User: The target is a DUF5133 domain-containing protein from an unclassified Streptomyces.

Target sequence: MLMAHPAVLSQLIDEYEALRALDAQNGGPRVQQRLADVAYTLCVSTGTRDVDAALVAARHRLPGARPEDDSVLVS

Starting nanobody, numbered sequentially along the chain: EVQLLESGGGEVQPGGSLRLSCAASGFTVSDNSMSWYRQAPGKQREWVSVITKGGSLLYAESVKGRFTISRDNAKNTLYLQMSSLRAEDTAVYYCVRVIFIITYYPTINGLYWGQGTLVTVKP

The two are predicted to dock like this:
């Protein structure tokens, strides 16, 4: 699976997080539809099966992310 | 201190236009996803539009094509341009900052609300 560029991942995370907050506060069907689309795109872009894993993978790729392991692996 | 100061509301005839402004202080508008909500008398607050920090736009179906959300980063201000106004658009309109708190797991999000500005579209 080819992972997306950090700038694309950052935009997807921003959108996902905003839509989650709006969905919790009567965002309606349009917000719900877009949230599902963004979650799917995050999964595809990170090669993961669910959005929680996608967010972890995407944040690892962002500028300023701190490696948690001592290995020098391509993220 | 974070503040959101809405202005631009008022009375308007059906078919008219208004531009709402939300001057922000205590944070940078372009570093945040920003939204407009509205609350008609006796109704729940409902989402109107969002602009994400990355610049993506989304609108409630009821306002799509009539309302435009935008921001001016130099003025640290969020806008809502409303046109073709209808009686059902009568509401208090709220400027909203999306607050995001990043943790490893879980992610916590919330909304910070302005005081609101009243828009009245005469019957």
């Amino acid at each position: 699976m080819l992972m997306a560029h950090p700038a694309v991942l950052s935009q997807l995370i921003d959108e996902y997080e905003a839509l989650r907050a709006l969905d919790a506060q009567n965002g309606g069907p349009r917000v719900q539809q877009r949230l599902a689309d963004v979650a799917y795109t995050l999964c595809v872009s990170t090669g993961t099966r669910d959005v929680d894993a996608a967010l972890v993978a995407a944040r690892h790729r962002l500028p300023g992310a701190r490696p948690e392991d001592d290995s020098v692996l391509v993220s | 201190e974070v503040q959101l100061l809405e202005s631009g509301g008022g009375e308007v005839q059906p078919g008219g236009s208004l531009r709402l402004s939300c001057a922000a202080s205590g944070f940078t508008v372009s570093d945040n996803s920003m939204s407009w909500y509205r609350q008609a008398p006796g109704k729940q607050r409902e989402w109107v539009s969002v602009i994400t920090k990355g610049g993506s736009l989304l609108y409630a179906e009821s306002v799509k094509g009539r309302f435009t959300i935008s921001r001016d980063n130099a003025k640290n201000t969020l806008y809502l341009q409303m046109s073709s106004l209808r009686a059902e658009d009568t509401a208090v309109y709220y400027c909203v900052r999306v607050i995001f708190i990043i943790t490893y797991y879980p992610t916590i999000n919330g909304l910070y609300w302005g005081q609101g500005t009243l828009v009245t579209v005469k019957p």

Every structure and binding outcome here is a prediction from a modelled interface, not a measurement.

Is the N109D variant worse at binding than the starting design?

Advisor: Yes, it is predicted to be worse, so the starting design remains our reference. The binder's N109, in CDR3, hydrogen-bonds to the backbone of target E17, whereas with aspartate the nanobody cannot be placed reliably on the target. Aspartate lacks the amide's hydrogen-bond donor and would bring a negative charge close to a glutamate, and either could explain the loss.

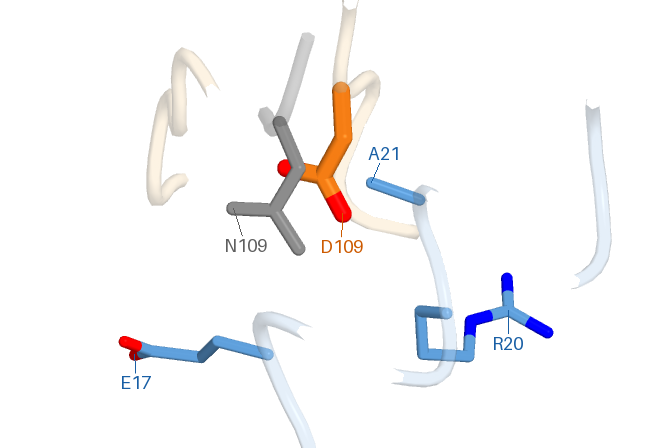
N109D beside target E17, R20 and A21, with the old side chain gray, the new one orange and target residues blue. These views use one predicted model apiece and draw its polar contacts as dashes; the description keeps to bonds found in a majority of the models.

User: What is the expected affinity change for the T52L variant?

Advisor: A large predicted increase, and this design becomes the reference. Threonine and leucine at this CDR2 position both rest against target E15. Elsewhere, binder E61 gains a salt bridge to target R30, while binder K53 stops packing against target D14. Leucine's larger nonpolar surface may cover the carbon stem of E15 better, though the contacts alone don't explain so large a gain.

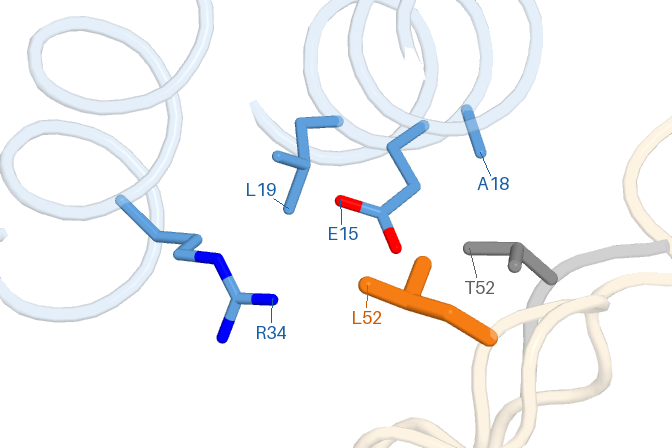
T52L with target E15, A18, L19 and R34.

User: Explain what F100V does to binding.

Advisor: It enhances predicted binding, and joins T52L in the reference. In CDR3, phenylalanine lies against target E17 alone, while valine meets D14, E17 and A18. Binder I102 also gains contact with target I13, although binder L58 loses target R30. The compact side chain probably lets the loop settle closer along the target helix.

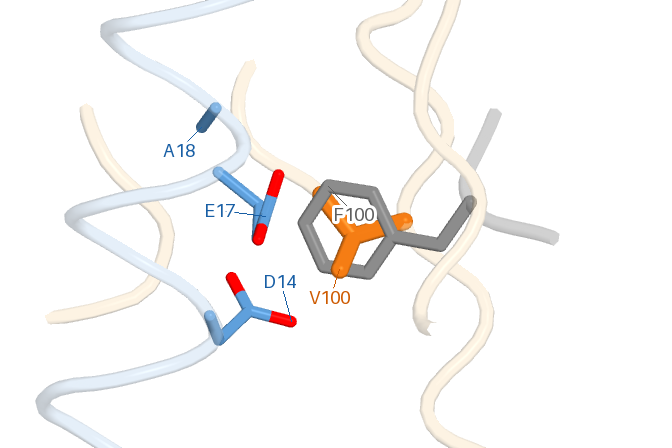
F100V with target D14, E17 and A18.

User: What verdict would you give S56E for binding the target?

Advisor: Neutral; predicted binding is flat, and the reference keeps serine. In CDR2, S56 hydrogen-bonds to target R34, and glutamate replaces that bond with packing and a salt bridge to the same arginine. Meanwhile, binder L52 loses contact with target E15. The changes may offset each other, and a salt bridge must also pay for stripping water from its charges.

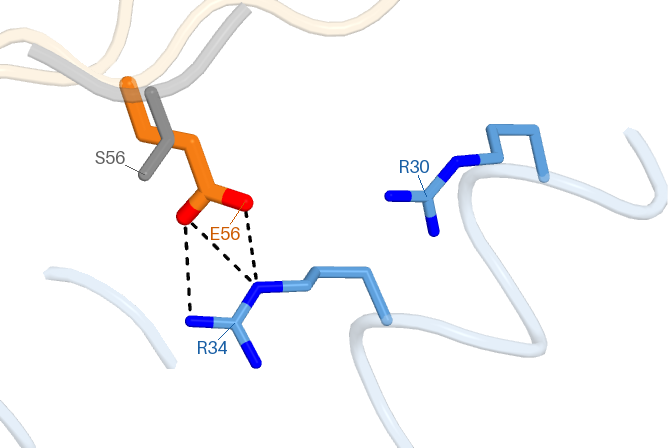
S56E with target R30 and R34.

User: What happens to binding if we go with G110I?

Advisor: Nothing really; modelled binding is roughly unchanged, so glycine stays. This CDR3 residue only grazes target A21, and isoleucine finds no lasting partner. A backbone hydrogen bond appears between binder Y104 and target R59 without evident benefit. The added bulk seems to fall outside the interface.

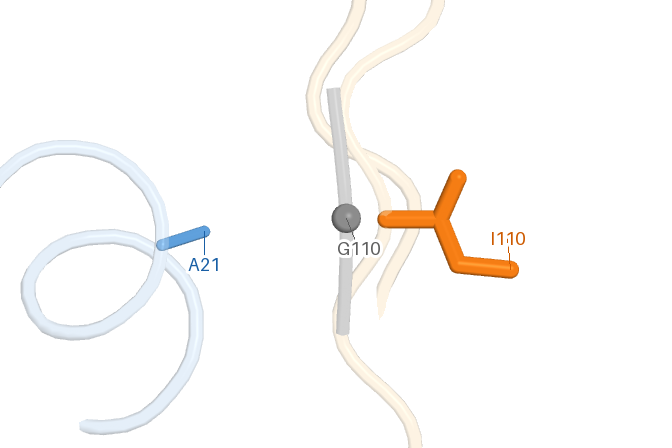
G110I with target A21.

User: Does the N109S design bind worse than the reference?

Advisor: No, they're predicted to be comparable, and N109 is retained. In the current reference, this asparagine hydrogen-bonds to target E17 and sits against E17 and A21, while serine only brushes them. Since those contacts appear dispensable, the earlier loss with aspartate more likely reflects its charge than a missing hydrogen bond.

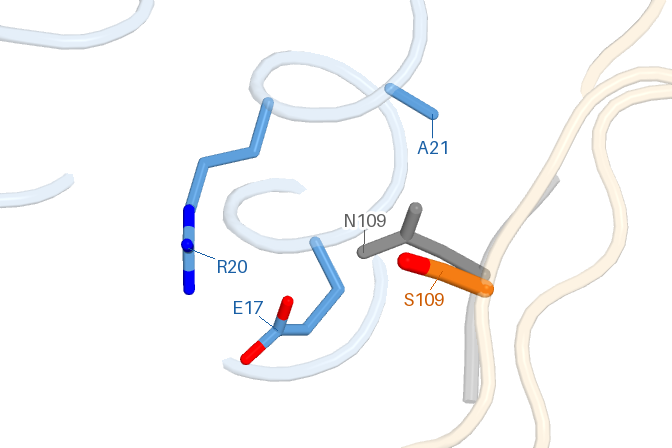
N109S with target E17, R20 and A21.

User: How is affinity expected to change with L111D?

Advisor: A large decrease is predicted, so the reference keeps leucine. L111, in CDR3, nestles against target A21 and Q25, and the aspartate design has no dependable bound arrangement. This spot at the end of a target helix probably needs a nonpolar partner. Aspartate would remove that surface and put a charge where it is costly to bury.

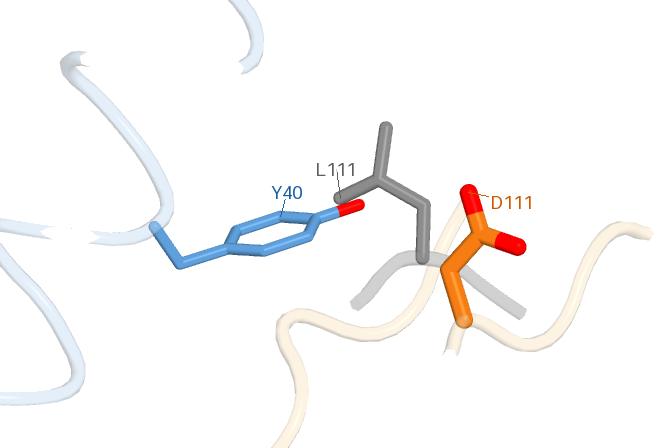
L111D with target Y40, the old binder laid onto the new pose.

User: What does L58M do to binding?

Advisor: It leaves predicted binding unchanged and is not carried forward. Leucine at this CDR2 position leans on target R34, while the longer, more flexible methionine also reaches target L19 and V31. The wider contact may be balanced by the cost of holding a flexible chain still.

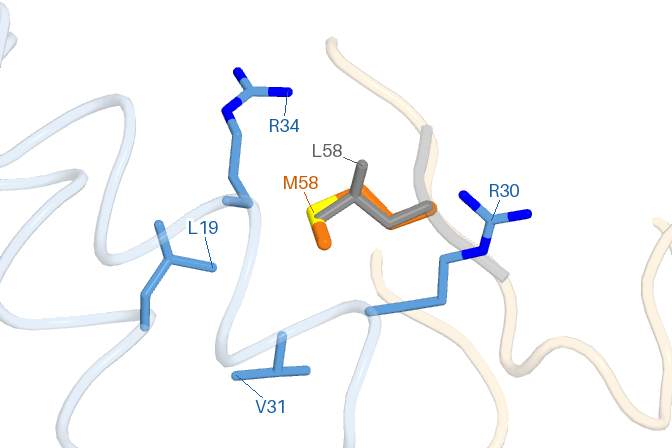
L58M with target L19, R30, V31 and R34.

User: What is your verdict on T107N?

Advisor: Neutral; computed binding holds level, and threonine stays. T107, in CDR3, lies against target E17 and hydrogen-bonds to target R59. Asparagine keeps the packing but makes its hydrogen bond to E17 instead, which looks like an even exchange of polar partners.

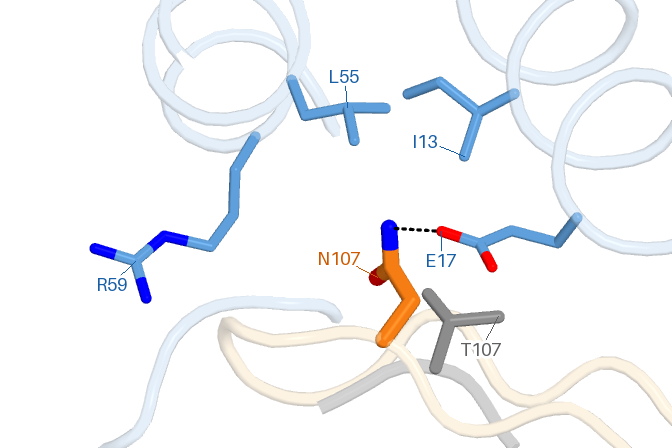
T107N with target I13, E17, L55 and R59.

User: What happens if we go with Y104R?

Advisor: Predicted binding stays about the same, and the reference stands. The CDR3 tyrosine rests on A65 in a target loop. With arginine that contact goes, and the binder backbone at 102 and 104 hydrogen-bonds to target R59. The new charge forms no salt bridge, which may be why it adds nothing.

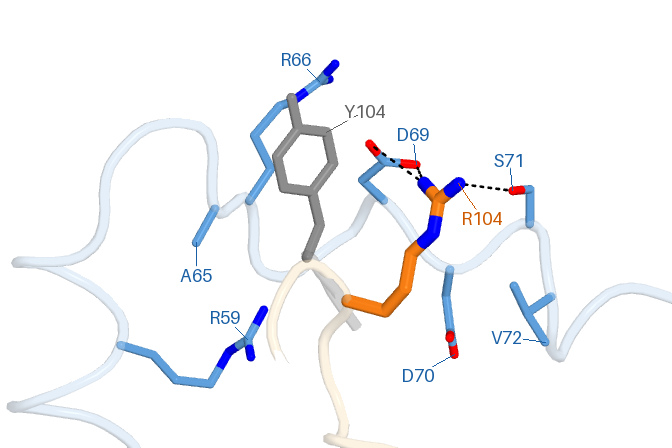
Y104R with target R59, A65, R66, D69 and D70.

User: Is K53R worse at binding than the reference?

Advisor: No, the predictions are comparable, so lysine stays. Both residues form a salt bridge from CDR2 to target D14, suggesting that either positive group serves. The backbone bonds from binder I102 and Y104 to target R59 appear here too, again without an advantage.

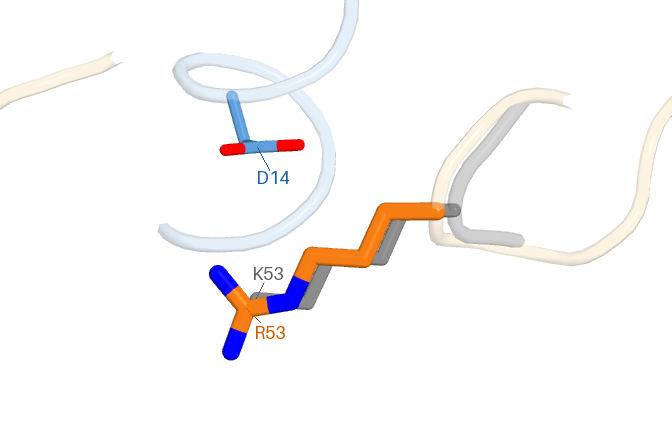
K53R with target D14.

User: What affinity change is expected for Y104W?

Advisor: None to speak of in the prediction, and the reference keeps tyrosine. Tryptophan preserves the contact with target A65 and extends it to R66. Both lie in a target loop, where covering a little more surface seems to be worth little.

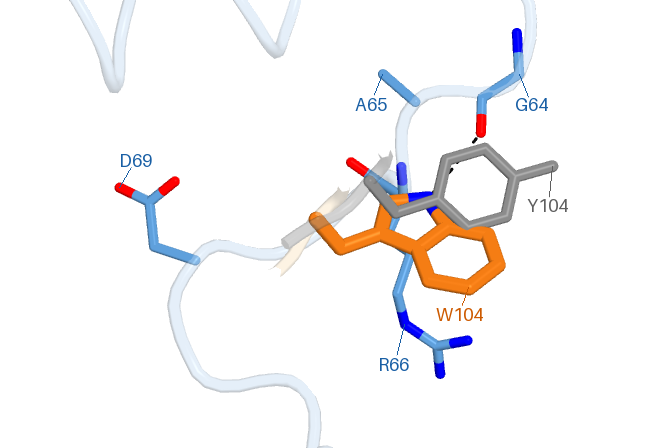
Y104W with target G64, A65, R66 and D69.

User: Explain the effect of Y104A on binding.

Advisor: It leaves modelled binding about where it is, and the reference is unchanged. Alanine gives up the ring's contact with target A65 and only skims target R59. Removing the whole ring at no clear cost suggests that this side chain carries little of the interface.

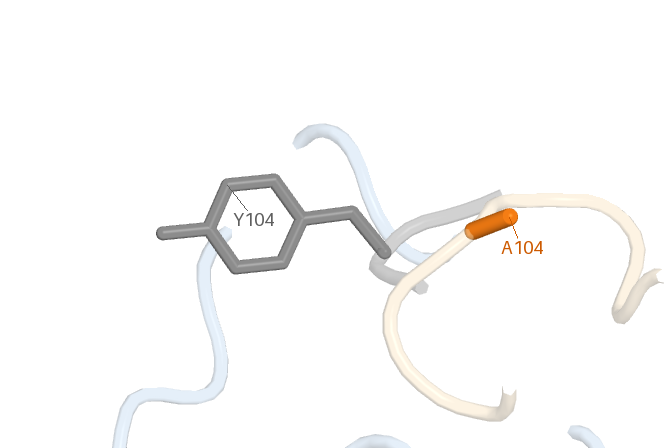
Y104A, the old binder laid onto the new pose, with no target residue close enough to draw.

User: How would you judge Y104H for binding the target?

Advisor: Neutral; expected binding is flat, so the substitution is not adopted. Histidine loses the packing against target A65, while the binder backbone at 102 and 104 bonds to target R59, as in the arginine design. Position 104 appears indifferent to a wide range of size and polarity.

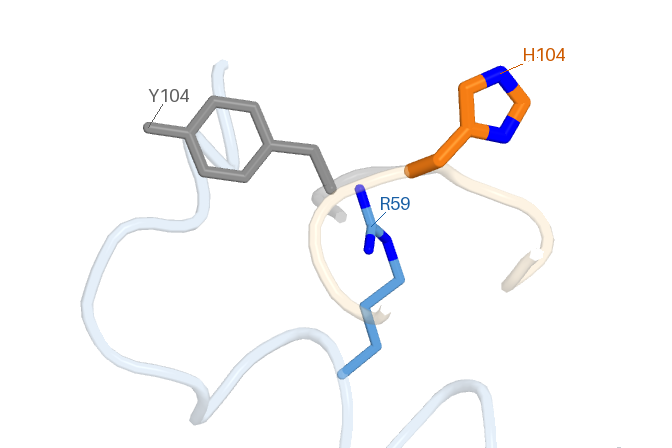
Y104H with target R59, the old binder laid onto the new pose.

User: What happens to binding with T107V?

Advisor: Very little, by prediction, and T107 remains. Valine has nearly the shape of threonine, with a methyl in place of the hydroxyl. It keeps the contact with target E17 and loses the hydrogen bond to target R59, so that bond probably contributes little.

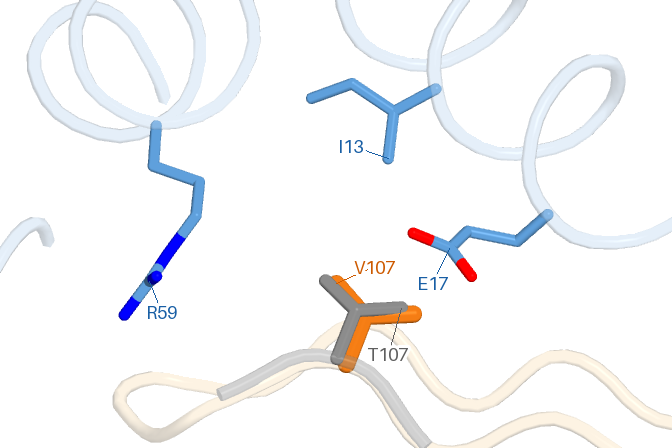
T107V with target I13, E17 and R59.

User: Is the I102M design a weaker binder than the reference?

Advisor: No, their computed binding is similar, and isoleucine stays. Either side chain at this CDR3 position lies across target I13 and D14, and the methionine design adds backbone bonds from binder 102 and 104 to target R59. Both nonpolar residues seem to cover this patch adequately.

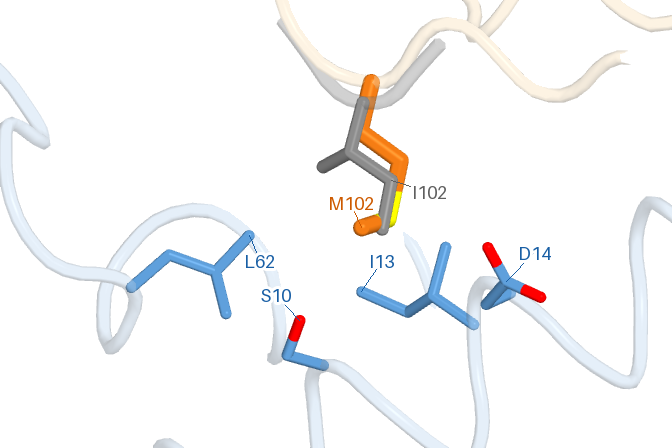
I102M with target S10, I13, D14 and L62.

User: What is the expected affinity change for Y105K?

Advisor: No appreciable change is predicted, so the reference holds. This CDR3 tyrosine makes only glancing contact with target R59. Lysine also brushes target E68 and D69, and the backbone bonds from binder I102 and Y104 to R59 recur. The opposite charges form no salt bridge, so their encounter is probably too loose to matter.

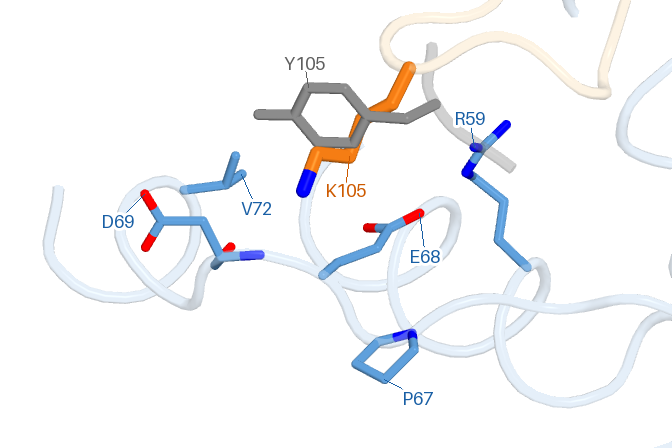
Y105K with target R59, P67, E68, D69 and V72.

User: Explain what T107H does to binding.

Advisor: It leaves predicted binding much the same, and threonine is kept. Histidine loses the hydrogen bond to target R59 but lays its ring against target I13, E17 and R59. Every residue tried at 107 contacts E17, and none stands out, which suggests an accommodating position.

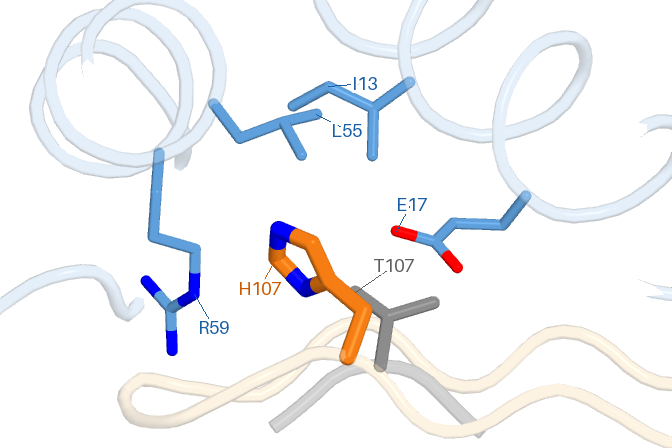
T107H with target I13, E17, L55 and R59.

User: What verdict would you give L52H?

Advisor: Unfavourable; predicted binding drops sharply, and the reference keeps leucine. L52 sits against target E15, whereas the histidine design yields no trustworthy placement on the target. With threonine also well behind leucine, the likely preference is for a sizeable aliphatic side chain, which a rigid, polar ring cannot imitate.

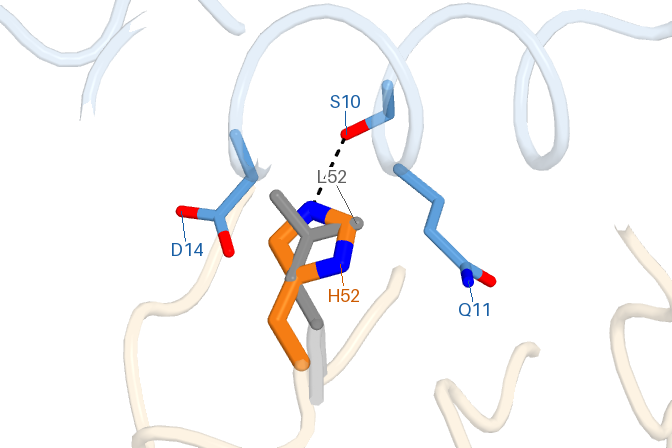
L52H with target S10, Q11 and D14, the old binder laid onto the new pose.

User: Which design comes out best overall?

Advisor: The one carrying T52L and F100V. It is predicted to bind far better than the starting nanobody, and its interface is modelled with confidence.

Its sequence: EVQLLESGGGEVQPGGSLRLSCAASGFTVSDNSMSWYRQAPGKQREWVSVILKGGSLLYAESVKGRFTISRDNAKNTLYLQMSSLRAEDTAVYYCVRVIVIITYYPTINGLYWGQGTLVTVKP

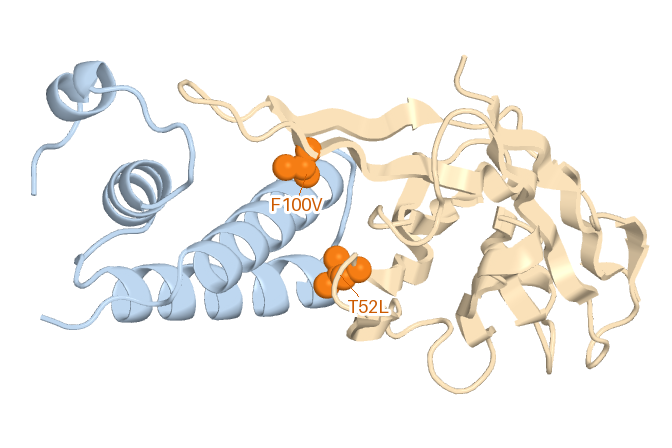
The whole complex, with the target pale blue, the binder pale orange and the T52L and F100V side chains as orange spheres.

User: What does this target want from a binder?

Advisor: The predictions favour well-fitted aliphatic side chains along the target's helical face from D14 to L22 and on to Q25. The clearest preferences are leucine at binder 52 against target E15, a compact valine at binder 100 against target D14, E17 and A18, and leucine at binder 111 against target A21 and Q25.

The modelled interface also uses the binder's framework, with Y37, R45, W47 and W113 gathered around the target stretch from L22 to V31, while binder V50 and V98 meet target L22 and A18 respectively. None of these is varied, so their importance is inferred from contacts alone.

Other binder positions allow a choice: lysine or arginine at 53 for target D14, isoleucine or methionine at 102 for target I13 and D14, and serine or glutamate at 56 and leucine or methionine at 58 for target R34. Binder 104, 105, 107 and 110 tolerate the substitutions tried, and extra hydrogen bonds to target R59 bring no predicted gain.

In the binder, the predictions argue against threonine or histidine at 52, a bulky phenylalanine at 100, and aspartate at 111. They also disfavour aspartate at 109, where a small, neutral polar residue, asparagine or serine, better suits the target's acidic E17.